The target is the ferric uptake regulation protein from the Bacteroidota/Chlorobiota group.

Target sequence: MRIIKVDNSTAKETFISFLQSQKLRVTPERLDLLDEIMTSNGHFDAENFYSVVREKGIKASRATVYNTLDLLVQCGLISKYRFGDTTSRYEKAFGRPRHDHLICLNCGEILEFVSPELDNIQTKVCKQHGFRFANSSLQIFGTCSKCQKK

Starting minibinder sequence: MILREVKVKDGEIIVELEGDRAVARFYYEGYPVLQNYIKANPTEEDIDRGVEFSKKRARLYMRELNR

Modelled complex:
């Protein structure tokens, strides 16, 4: 399955359409937060994102940041995860195929991967049990190559 | 529980209840490539709006796929 990269205009159109469908206002703060997220890479948590928002002078309260992240998850532009801890992590999701994660228990590094073999196993198991596949998430915990070099 | 099954030009949109929340998924070539939440304990109007949003997302997805 091919990765589709979503440009900022497509993401913005999606978010605006979602806000309108929920009868919520399209505000400059919400759009500024989207723009910042679309320029980010990897995984982030809400507090670290709020610190970036403050550092860049984006005028959004903590409550607005958390609310906007929830709205972005609901419309499917970002995904929310937990990787063996209590802190929620987020990443861009729109147009991306399903992927799985390797998590370093020493440094917290998160690596993404896709495996056709795991996809085949999921299809087989779903068929055997009469399931319609909706989503899956495999998290593998270990020690990354950098942390093994000590 | 399936709340809606909607055939569209390039696939289908299935709305299912997951716990108390309705989730819409766009299936392209039998694979769920997009999803969005609709609402907990949704009314028919909530589902209608959620389906319309999912249709818009599917069109944008197909536009990007075909570039």
């Amino acid at each position: 399955m091919r990765i589709i990269k979503v440009d900022n205009s497509t993401a913005k159109e999606t978010f605006i359409s979602f806000l309108q469908s929920q009868k919520l206002r399209v505000t400059p703060e919400r759009l500024d937060l989207l723009d910042e997220i679309m320029t980010s890479n990897g995984h982030f948590d809400a507090e670290n994102f709020y610190s970036v928002v403050r550092e860049k002078g984006i005028k959004a309260s903590r409550a607005t940041v958390y609310n906007t992240l929830d709205l972005l998850v609901q419309c499917g532009l970002i995904s929310k995860y937990r990787f063996g801890d209590t802190t929620s992590r987020y990443e861009k999701a729109f147009g991306r195929p399903r992927h799985d994660h390797l998590i370093c228990l020493n440094c917290g590094e998160i690596l993404e991967f896709v495996s056709p073999e795991l996809d085949n196993i999921q299809t087989k198991v779903c068929k055997q049990h009469g399931f319609r596949f909706a989503n899956s998430s495999l998290q593998i915990f270990g020690t990354c190559s950098k942390c093994q070099k000590k | 529980m399936i709340l809606r099954e909607v055939k569209v030009k390039d696939g289908e949109i299935i709305v299912e209840l997951e716990g108390d929340r309705a989730v819409a998924r766009f299936y392209y070539e039998g694979y769920p490539v997009l999803q969005n939440y609709i609402k907990a304990n949704p009314t028919e109007e909530d589902i209608d709006r959620g389906v319309e949003f999912s249709k818009k997302r599917a069109r944008l997805y197909m536009r990007e796929l075909n570039r």

Every structure and every effect on binding described here is computed rather than measured.

## Design 1: Y61M

The predicted affinity of the Y61M variant comes out far behind that of the starting design, our first incumbent. Tyr61, on the binder's helix, rests against the target's Ile4. With methionine there, the binder cannot be placed reliably, so there are no new contacts to inspect. A flexible chain may be a poor substitute for a flat ring.

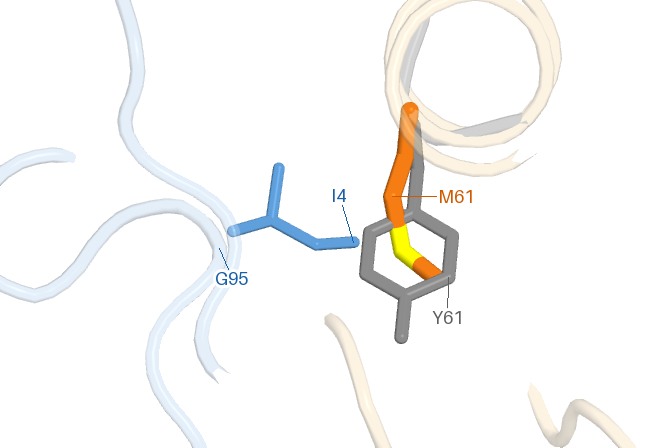
Y61M, laid onto the earlier pose near target Ile4 and Gly95, with the old side chain gray, the new one orange and target residues blue. Here and below, any dashes link polar atoms that lie close in one sampled model; some don't hold up in repeat predictions, and the text doesn't count them.

## Design 2: P32F

When P32F is introduced, the modelled complex is far weaker. Pro32, in the binder's fourth strand, sits against target Phe133 and Ala134, and the variant finds no convincing binding mode. Phenylalanine is nonpolar too, so I suspect its bulk or the loss of proline's backbone constraint.

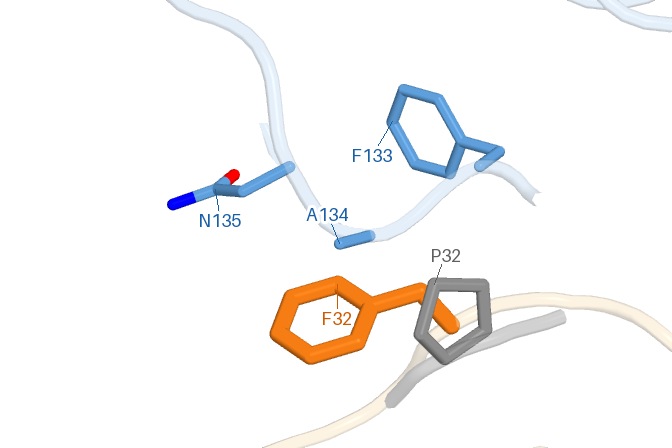
P32F beside target Phe133, Ala134 and Asn135.

## Design 3: Y61K

Following Y61K, the complex is predicted to be much less stable, and its geometry becomes uncertain. Lysine offers a slender chain and a positive charge where the tyrosine ring meets target Ile4, probably a poor match for that hydrocarbon surface.

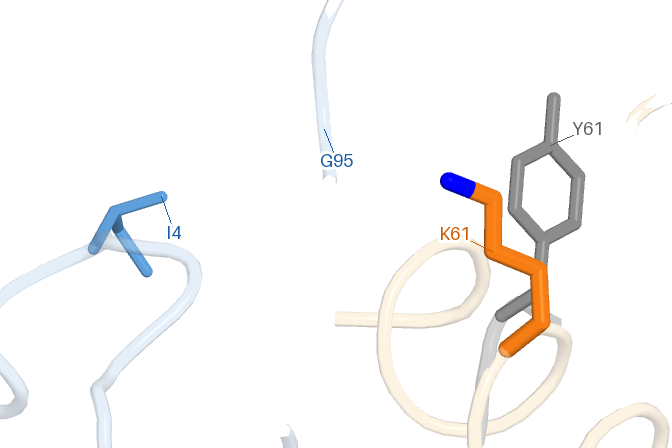
Y61K near target Ile4 and Gly95.

## Design 4: Y27R

The computed affinity of Y27R comes out about even with the incumbent's, and the substitution is not kept. Tyr27, in the binder's third strand, lies against target Arg132 and hydrogen-bonds to the backbone of Phe133. Arginine reproduces both interactions, which plausibly explains why such different chemistry is tolerated.

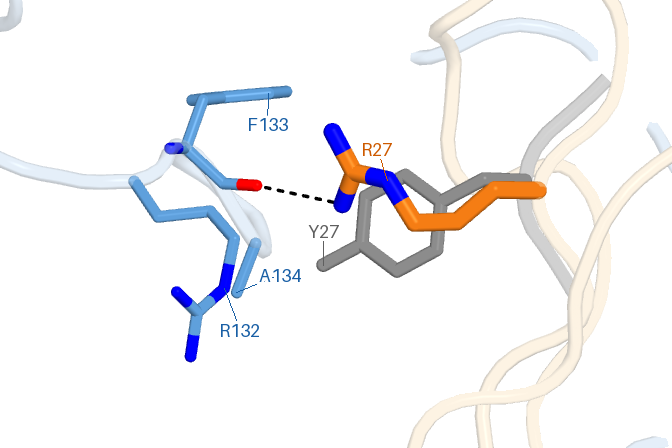
Y27R with target Arg132, Phe133 and Ala134.

## Design 5: Q35F and Y61M

With Q35F and Y61M together, the predicted complex is far weaker. In the incumbent, Gln35 of the fourth strand only grazes target Cys75 and Gly76, while Tyr61 meets Ile4. The variant has no dependable placement. Y61M alone is enough to cause a loss like this, so we learn little about Phe35.

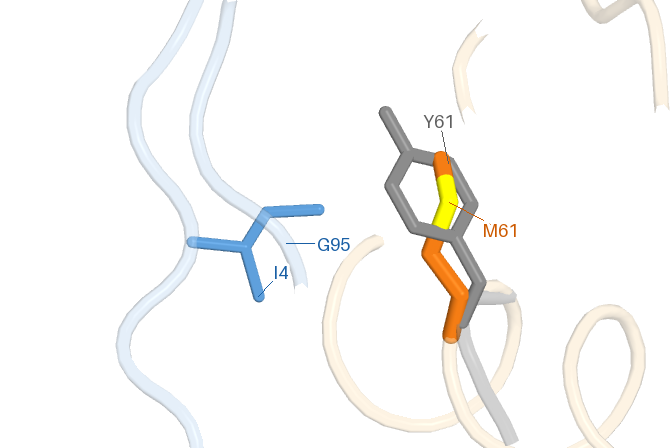
Y61M from this pair, overlaid on the earlier pose by target Ile4 and Gly95.

## Design 6: Y61F

Y61F leaves the modelled complex much less stable. Phenylalanine retains the ring that contacts target Ile4 and lacks only the hydroxyl, yet the binder no longer docks convincingly. Aromatic character is apparently not enough. Tyr61 shows no hydrogen bond to the target, so the contacts do not explain why its hydroxyl matters.

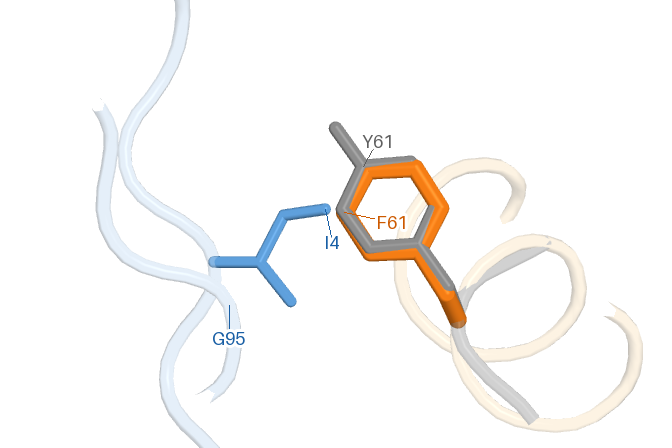
Y61F, superimposed on the earlier pose, with target Ile4 and Gly95.

## Design 7: R57K and E64R

The variant carrying R57K and E64R falls far behind in predicted affinity. On the incumbent's helix, Arg57 contacts target Thr14, Gly76 and Phe94 and hydrogen-bonds to the Cys75 backbone. Binder Glu64 touches Ile4 and hydrogen-bonds to Thr10, close to the like charge of target Asp7. Reversing that charge looks attractive on paper, but no trustworthy pose emerges, and the two substitutions' effects cannot be separated.

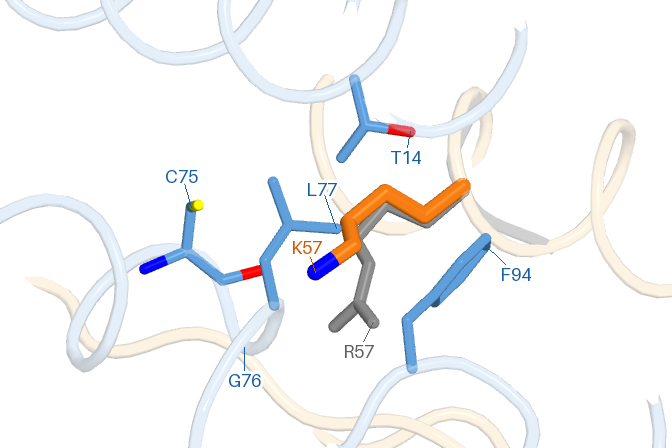
R57K, laid onto the earlier pose, among target Thr14, Cys75, Gly76 and Phe94.

## Design 8: E16D and A40T

When E16D and A40T are introduced, the predicted complex is tighter, and both pass into the new incumbent. Asp16, in the binder's second strand, keeps the salt bridge that glutamate makes to target Arg132, using a shorter side chain. Position 40, in the fourth strand, has no persistent target contact as alanine or threonine. Nearby, binder Ile38 gains a backbone hydrogen bond to target Gln22. A small adjustment of the strand may be behind the gain, but neither substitution can be credited alone.

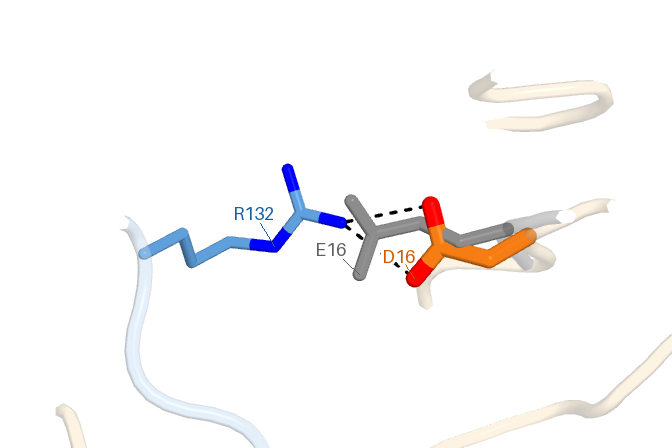
E16D opposite target Arg132.

## Design 9: Y28T and R49Y

Following Y28T and R49Y, the complex is computed to be less stable. Binder Tyr28, in the third strand, hydrogen-bonds to target Arg2, whereas threonine makes no lasting contact. On the helix, Arg49 bonds to the backbone of target Ser21 and leans on Lys23, but tyrosine merely brushes Ser21. Contacts also shift elsewhere along the helix. The lost hydrogen bonds may outweigh any relief from removing a positive charge beside Lys23.

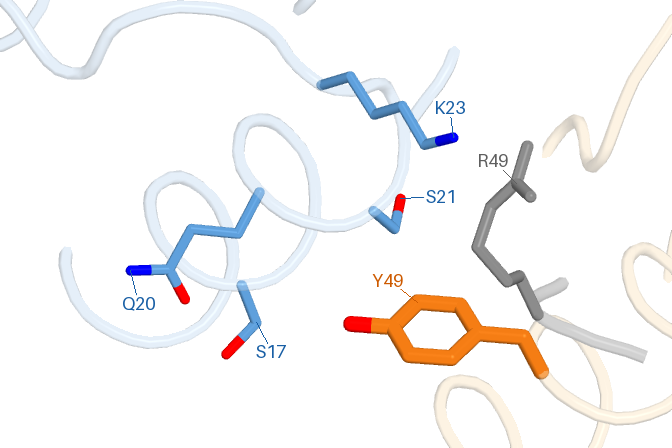
R49Y near target Ser17, Gln20, Ser21 and Lys23.

## Design 10: Y31H and Q35I

Set against the incumbent, the variant with Y31H and Q35I comes out behind in predicted affinity. Both lie in the fourth strand. His31 reaches target Met1, where the incumbent's tyrosine has no stable contact, and Ile35 skims Cys75 and Gly76 much as glutamine does. These contacts do not account for the loss.

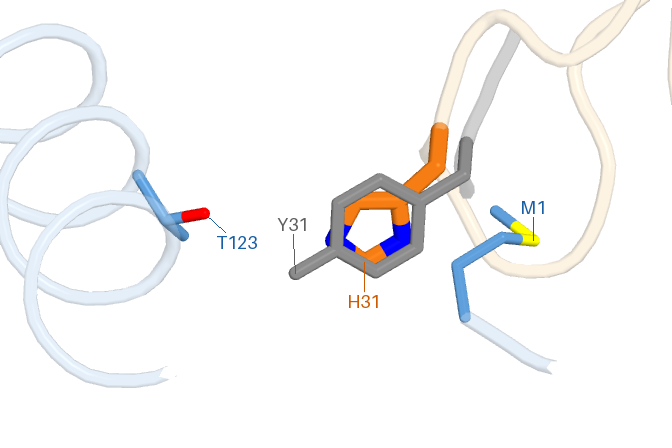
Y31H with target Met1 and Thr123.

## Design 11: Y61T

With Y61T, the modelled complex is far weaker, and the binder's position is unresolved. Threonine has a hydroxyl, but it cannot carry it as far out as tyrosine does or offer target Ile4 a broad face. Its branching also tends to suit helices poorly.

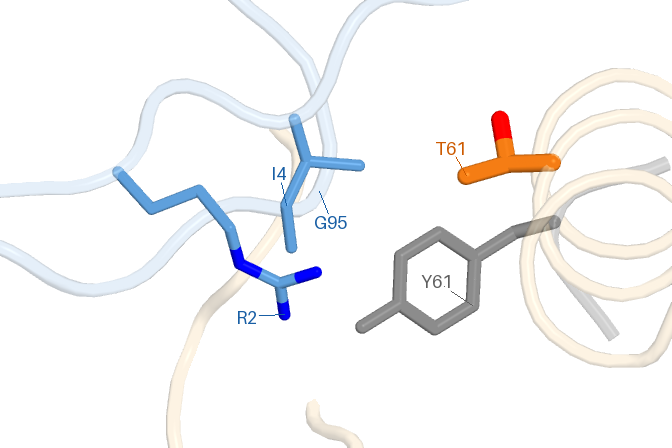
Y61T beside target Arg2, Ile4 and Gly95.

## Design 12: R25I

After R25I, the complex is expected to be much less stable. Arg25 extends from the binder's third strand to lie against target Ala134, and the isoleucine variant yields no reliable arrangement. Reach or charge may matter here, although one packing contact hardly explains so large an effect.

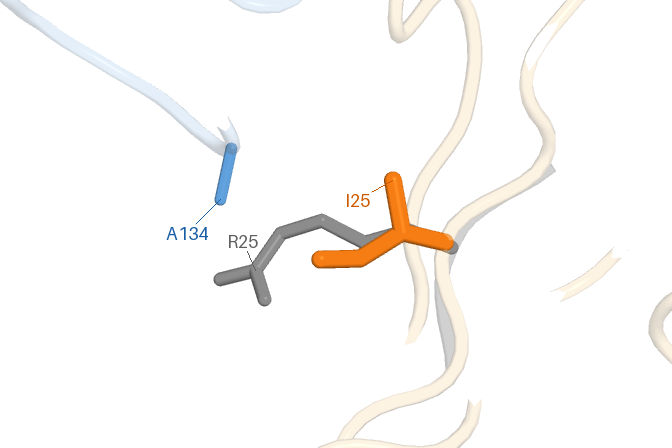
R25I next to target Ala134.

## Design 13: R49Y and Y61E

Predicted affinity with R49Y and Y61E trails the incumbent's by a wide margin. The pair removes both the arginine that bonds to target Ser21 and the ring that meets Ile4, and no credible docking remains. Given the other replacements of Tyr61, I suspect the glutamate most, though it is not tested alone.

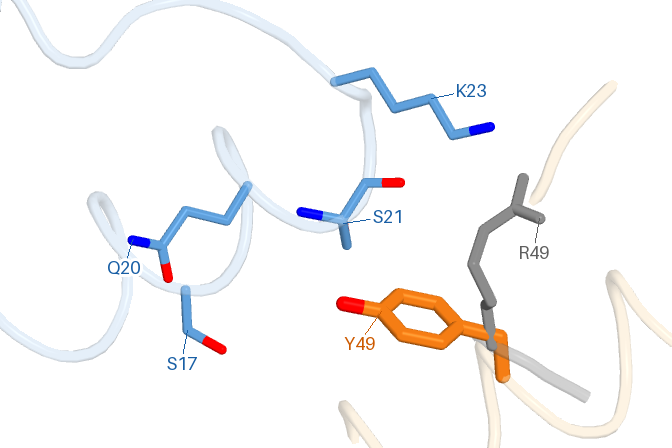
R49Y from this pair, with target Ser17, Gln20, Ser21 and Lys23.

## Design 14: L60F

When L60F is introduced, the computed complex is weaker. Leu60, on the binder's helix, lies against target Glu13, and phenylalanine contacts Thr10 instead. Binder Leu65 gains a backbone hydrogen bond to target Arg2, evidently too little to compensate. The rigid ring probably fits this helical surface less well than leucine.

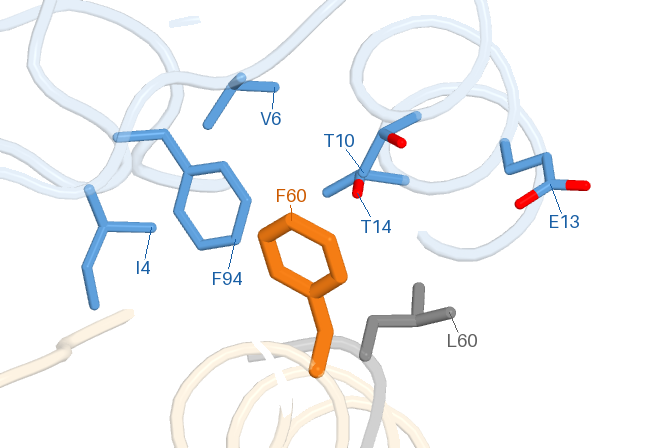
L60F among target residues including Thr10, Glu13 and Thr14.

## Design 15: E64L

Following E64L, the predicted complex is much less stable, with no well-defined pose. Binder Glu64 sits near the like charge of target Asp7, so a neutral residue might seem helpful. In the starting design, however, this glutamate also hydrogen-bonds to target Thr10, which a leucine side chain cannot do. That is a tentative explanation, since the bond is not evident in the incumbent.

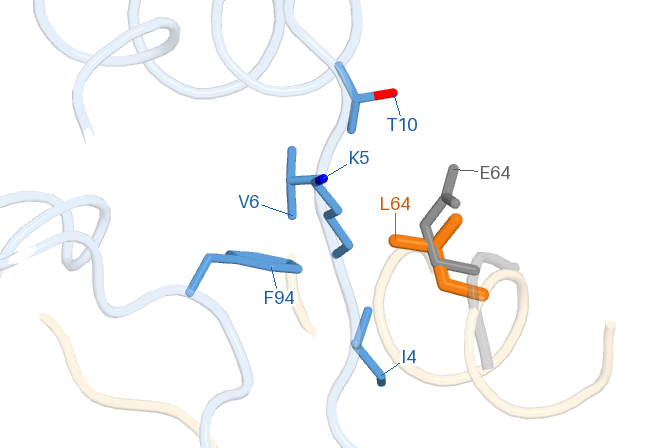
E64L near target Ile4, Lys5, Val6, Thr10 and Phe94.

## Design 16: P32H

The P32H variant comes out behind in computed affinity. Histidine exchanges proline's packing against target Phe133 and Ala134 for a hydrogen bond to the Ala134 backbone, and binder Tyr27 loses its packing against Arg132. Together with P32F, this suggests that compact proline fits here better than a projecting aromatic ring.

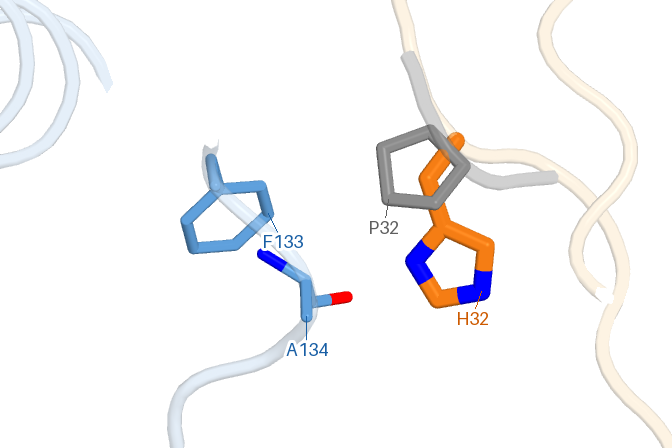
P32H beside target Phe133 and Ala134.

## Design 17: Q35F

With Q35F alone, the modelled complex is tighter, and this design becomes the incumbent. Glutamine makes glancing contact with target Cys75 and Gly76. Phenylalanine's contact is also light but extends to Val73 and Gln74. The ring may cover more of that patch or steady the binder's strand, though such faint contacts settle neither idea. In design 5, Y61M presumably masks any benefit.

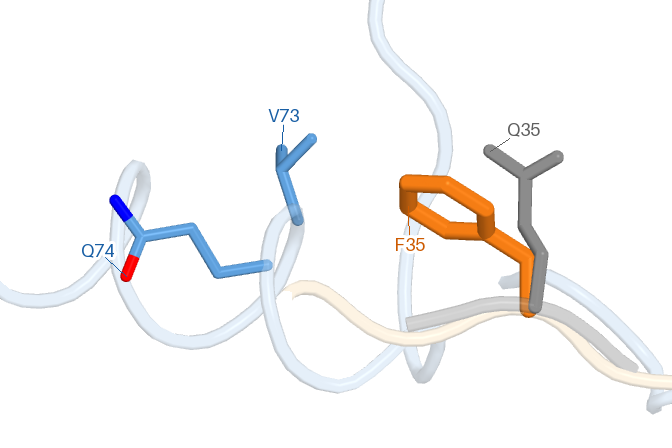
Q35F with target Val73 and Gln74.

## Design 18: Y61M

Introducing Y61M into the new incumbent makes the predicted complex far less stable. The tyrosine against target Ile4 is gone, and again the binder cannot be confidently positioned. The substitutions accumulated elsewhere do not seem to ease the dependence on Tyr61.

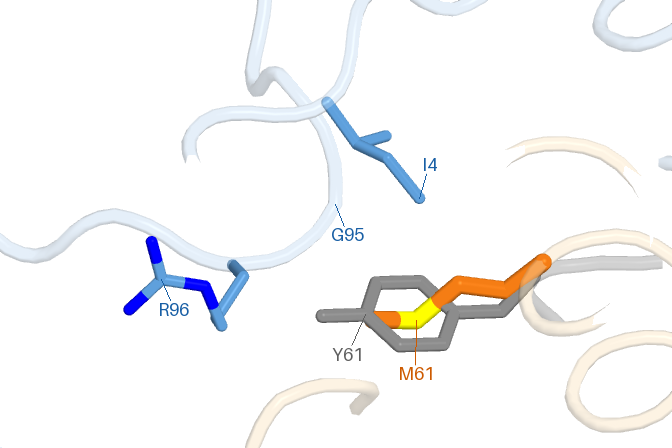
Y61M, overlaid on the earlier pose, near target Ile4, Gly95 and Arg96.

## Design 19: R57A

The predicted affinity of R57A comes out ahead of the incumbent's, and the substitution is kept. Binder Arg57 contacts target Thr14 and Gly76 and hydrogen-bonds to the backbones of Cys75 and Gly76. Alanine gives all this up and just reaches Phe94, while binder Leu60 gains contact with target Thr14. Perhaps a small, helix-favoring residue lets the helix settle better, or avoids the cost of partly burying a charge. The contacts alone would not lead me to expect a gain.

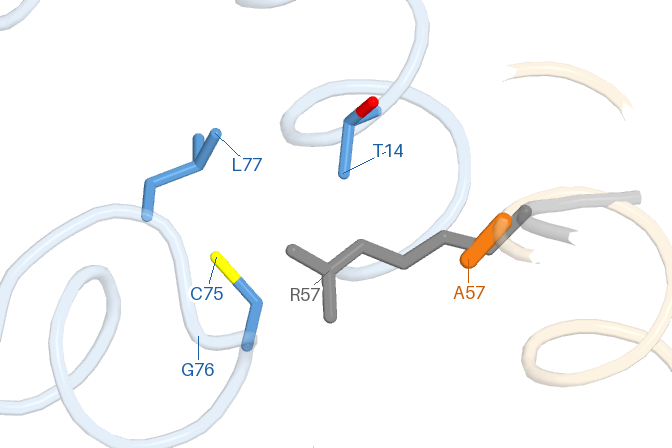
R57A among target Thr14, Cys75, Gly76 and Leu77.

## The resulting binder

Design 19 is the best overall. It carries E16D, Q35F, A40T and R57A, has a confidently modelled interface, and is predicted to bind far better than the starting design.

Final sequence: MILREVKVKDGEIIVDLEGDRAVARFYYEGYPVLFNYIKTNPTEEDIDRGVEFSKKAARLYMRELNR

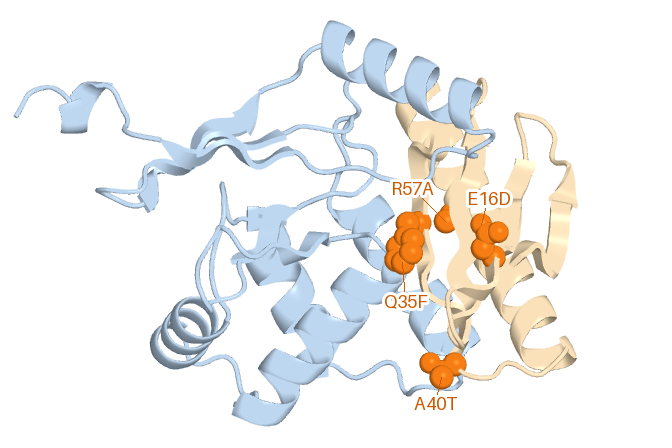
The final complex, with the target pale blue, the binder pale orange and the side chains that differ from the start as orange spheres.

## What this target wants

On the binder's helix, the predictions most clearly favor tyrosine at 61, against target Ile4 and Gly95. They prefer leucine to phenylalanine at 60, facing Glu13 and Thr14, and glutamate to leucine at 64, which bonds to Thr10 in the final model. Alanine is favored over arginine at 57, at least alongside Phe35. Arg49 looks worth keeping for its bond to target Ser21, although it is changed only in pairs.

On the sheet, they favor proline at 32 and arginine at 25 against the target's Phe133 and Ala134 patch, and phenylalanine at 35 beside Val73 to Gly76. An acidic residue at 16 pairs with target Arg132, with aspartate favored in combination with Thr40. Position 27 accepts tyrosine or arginine, either of which bonds to the Phe133 backbone.

Several untested binder residues also carry the modelled interface. Phe53 covers target Thr14, Ser17 and Phe18, Tyr37 pairs backbone to backbone with Gln74, and Arg63 and Arg67 form salt bridges to Glu13 and Asp7.

The predictions argue against replacing Tyr61, even with phenylalanine, against aromatic rings at 32 or 60, and against swapping the charged residues at 25 and 64 for branched hydrocarbons. They also caution against judging by hydrogen bonds alone: His32 adds one and lowers predicted affinity, while Ala57 surrenders arginine's and raises it.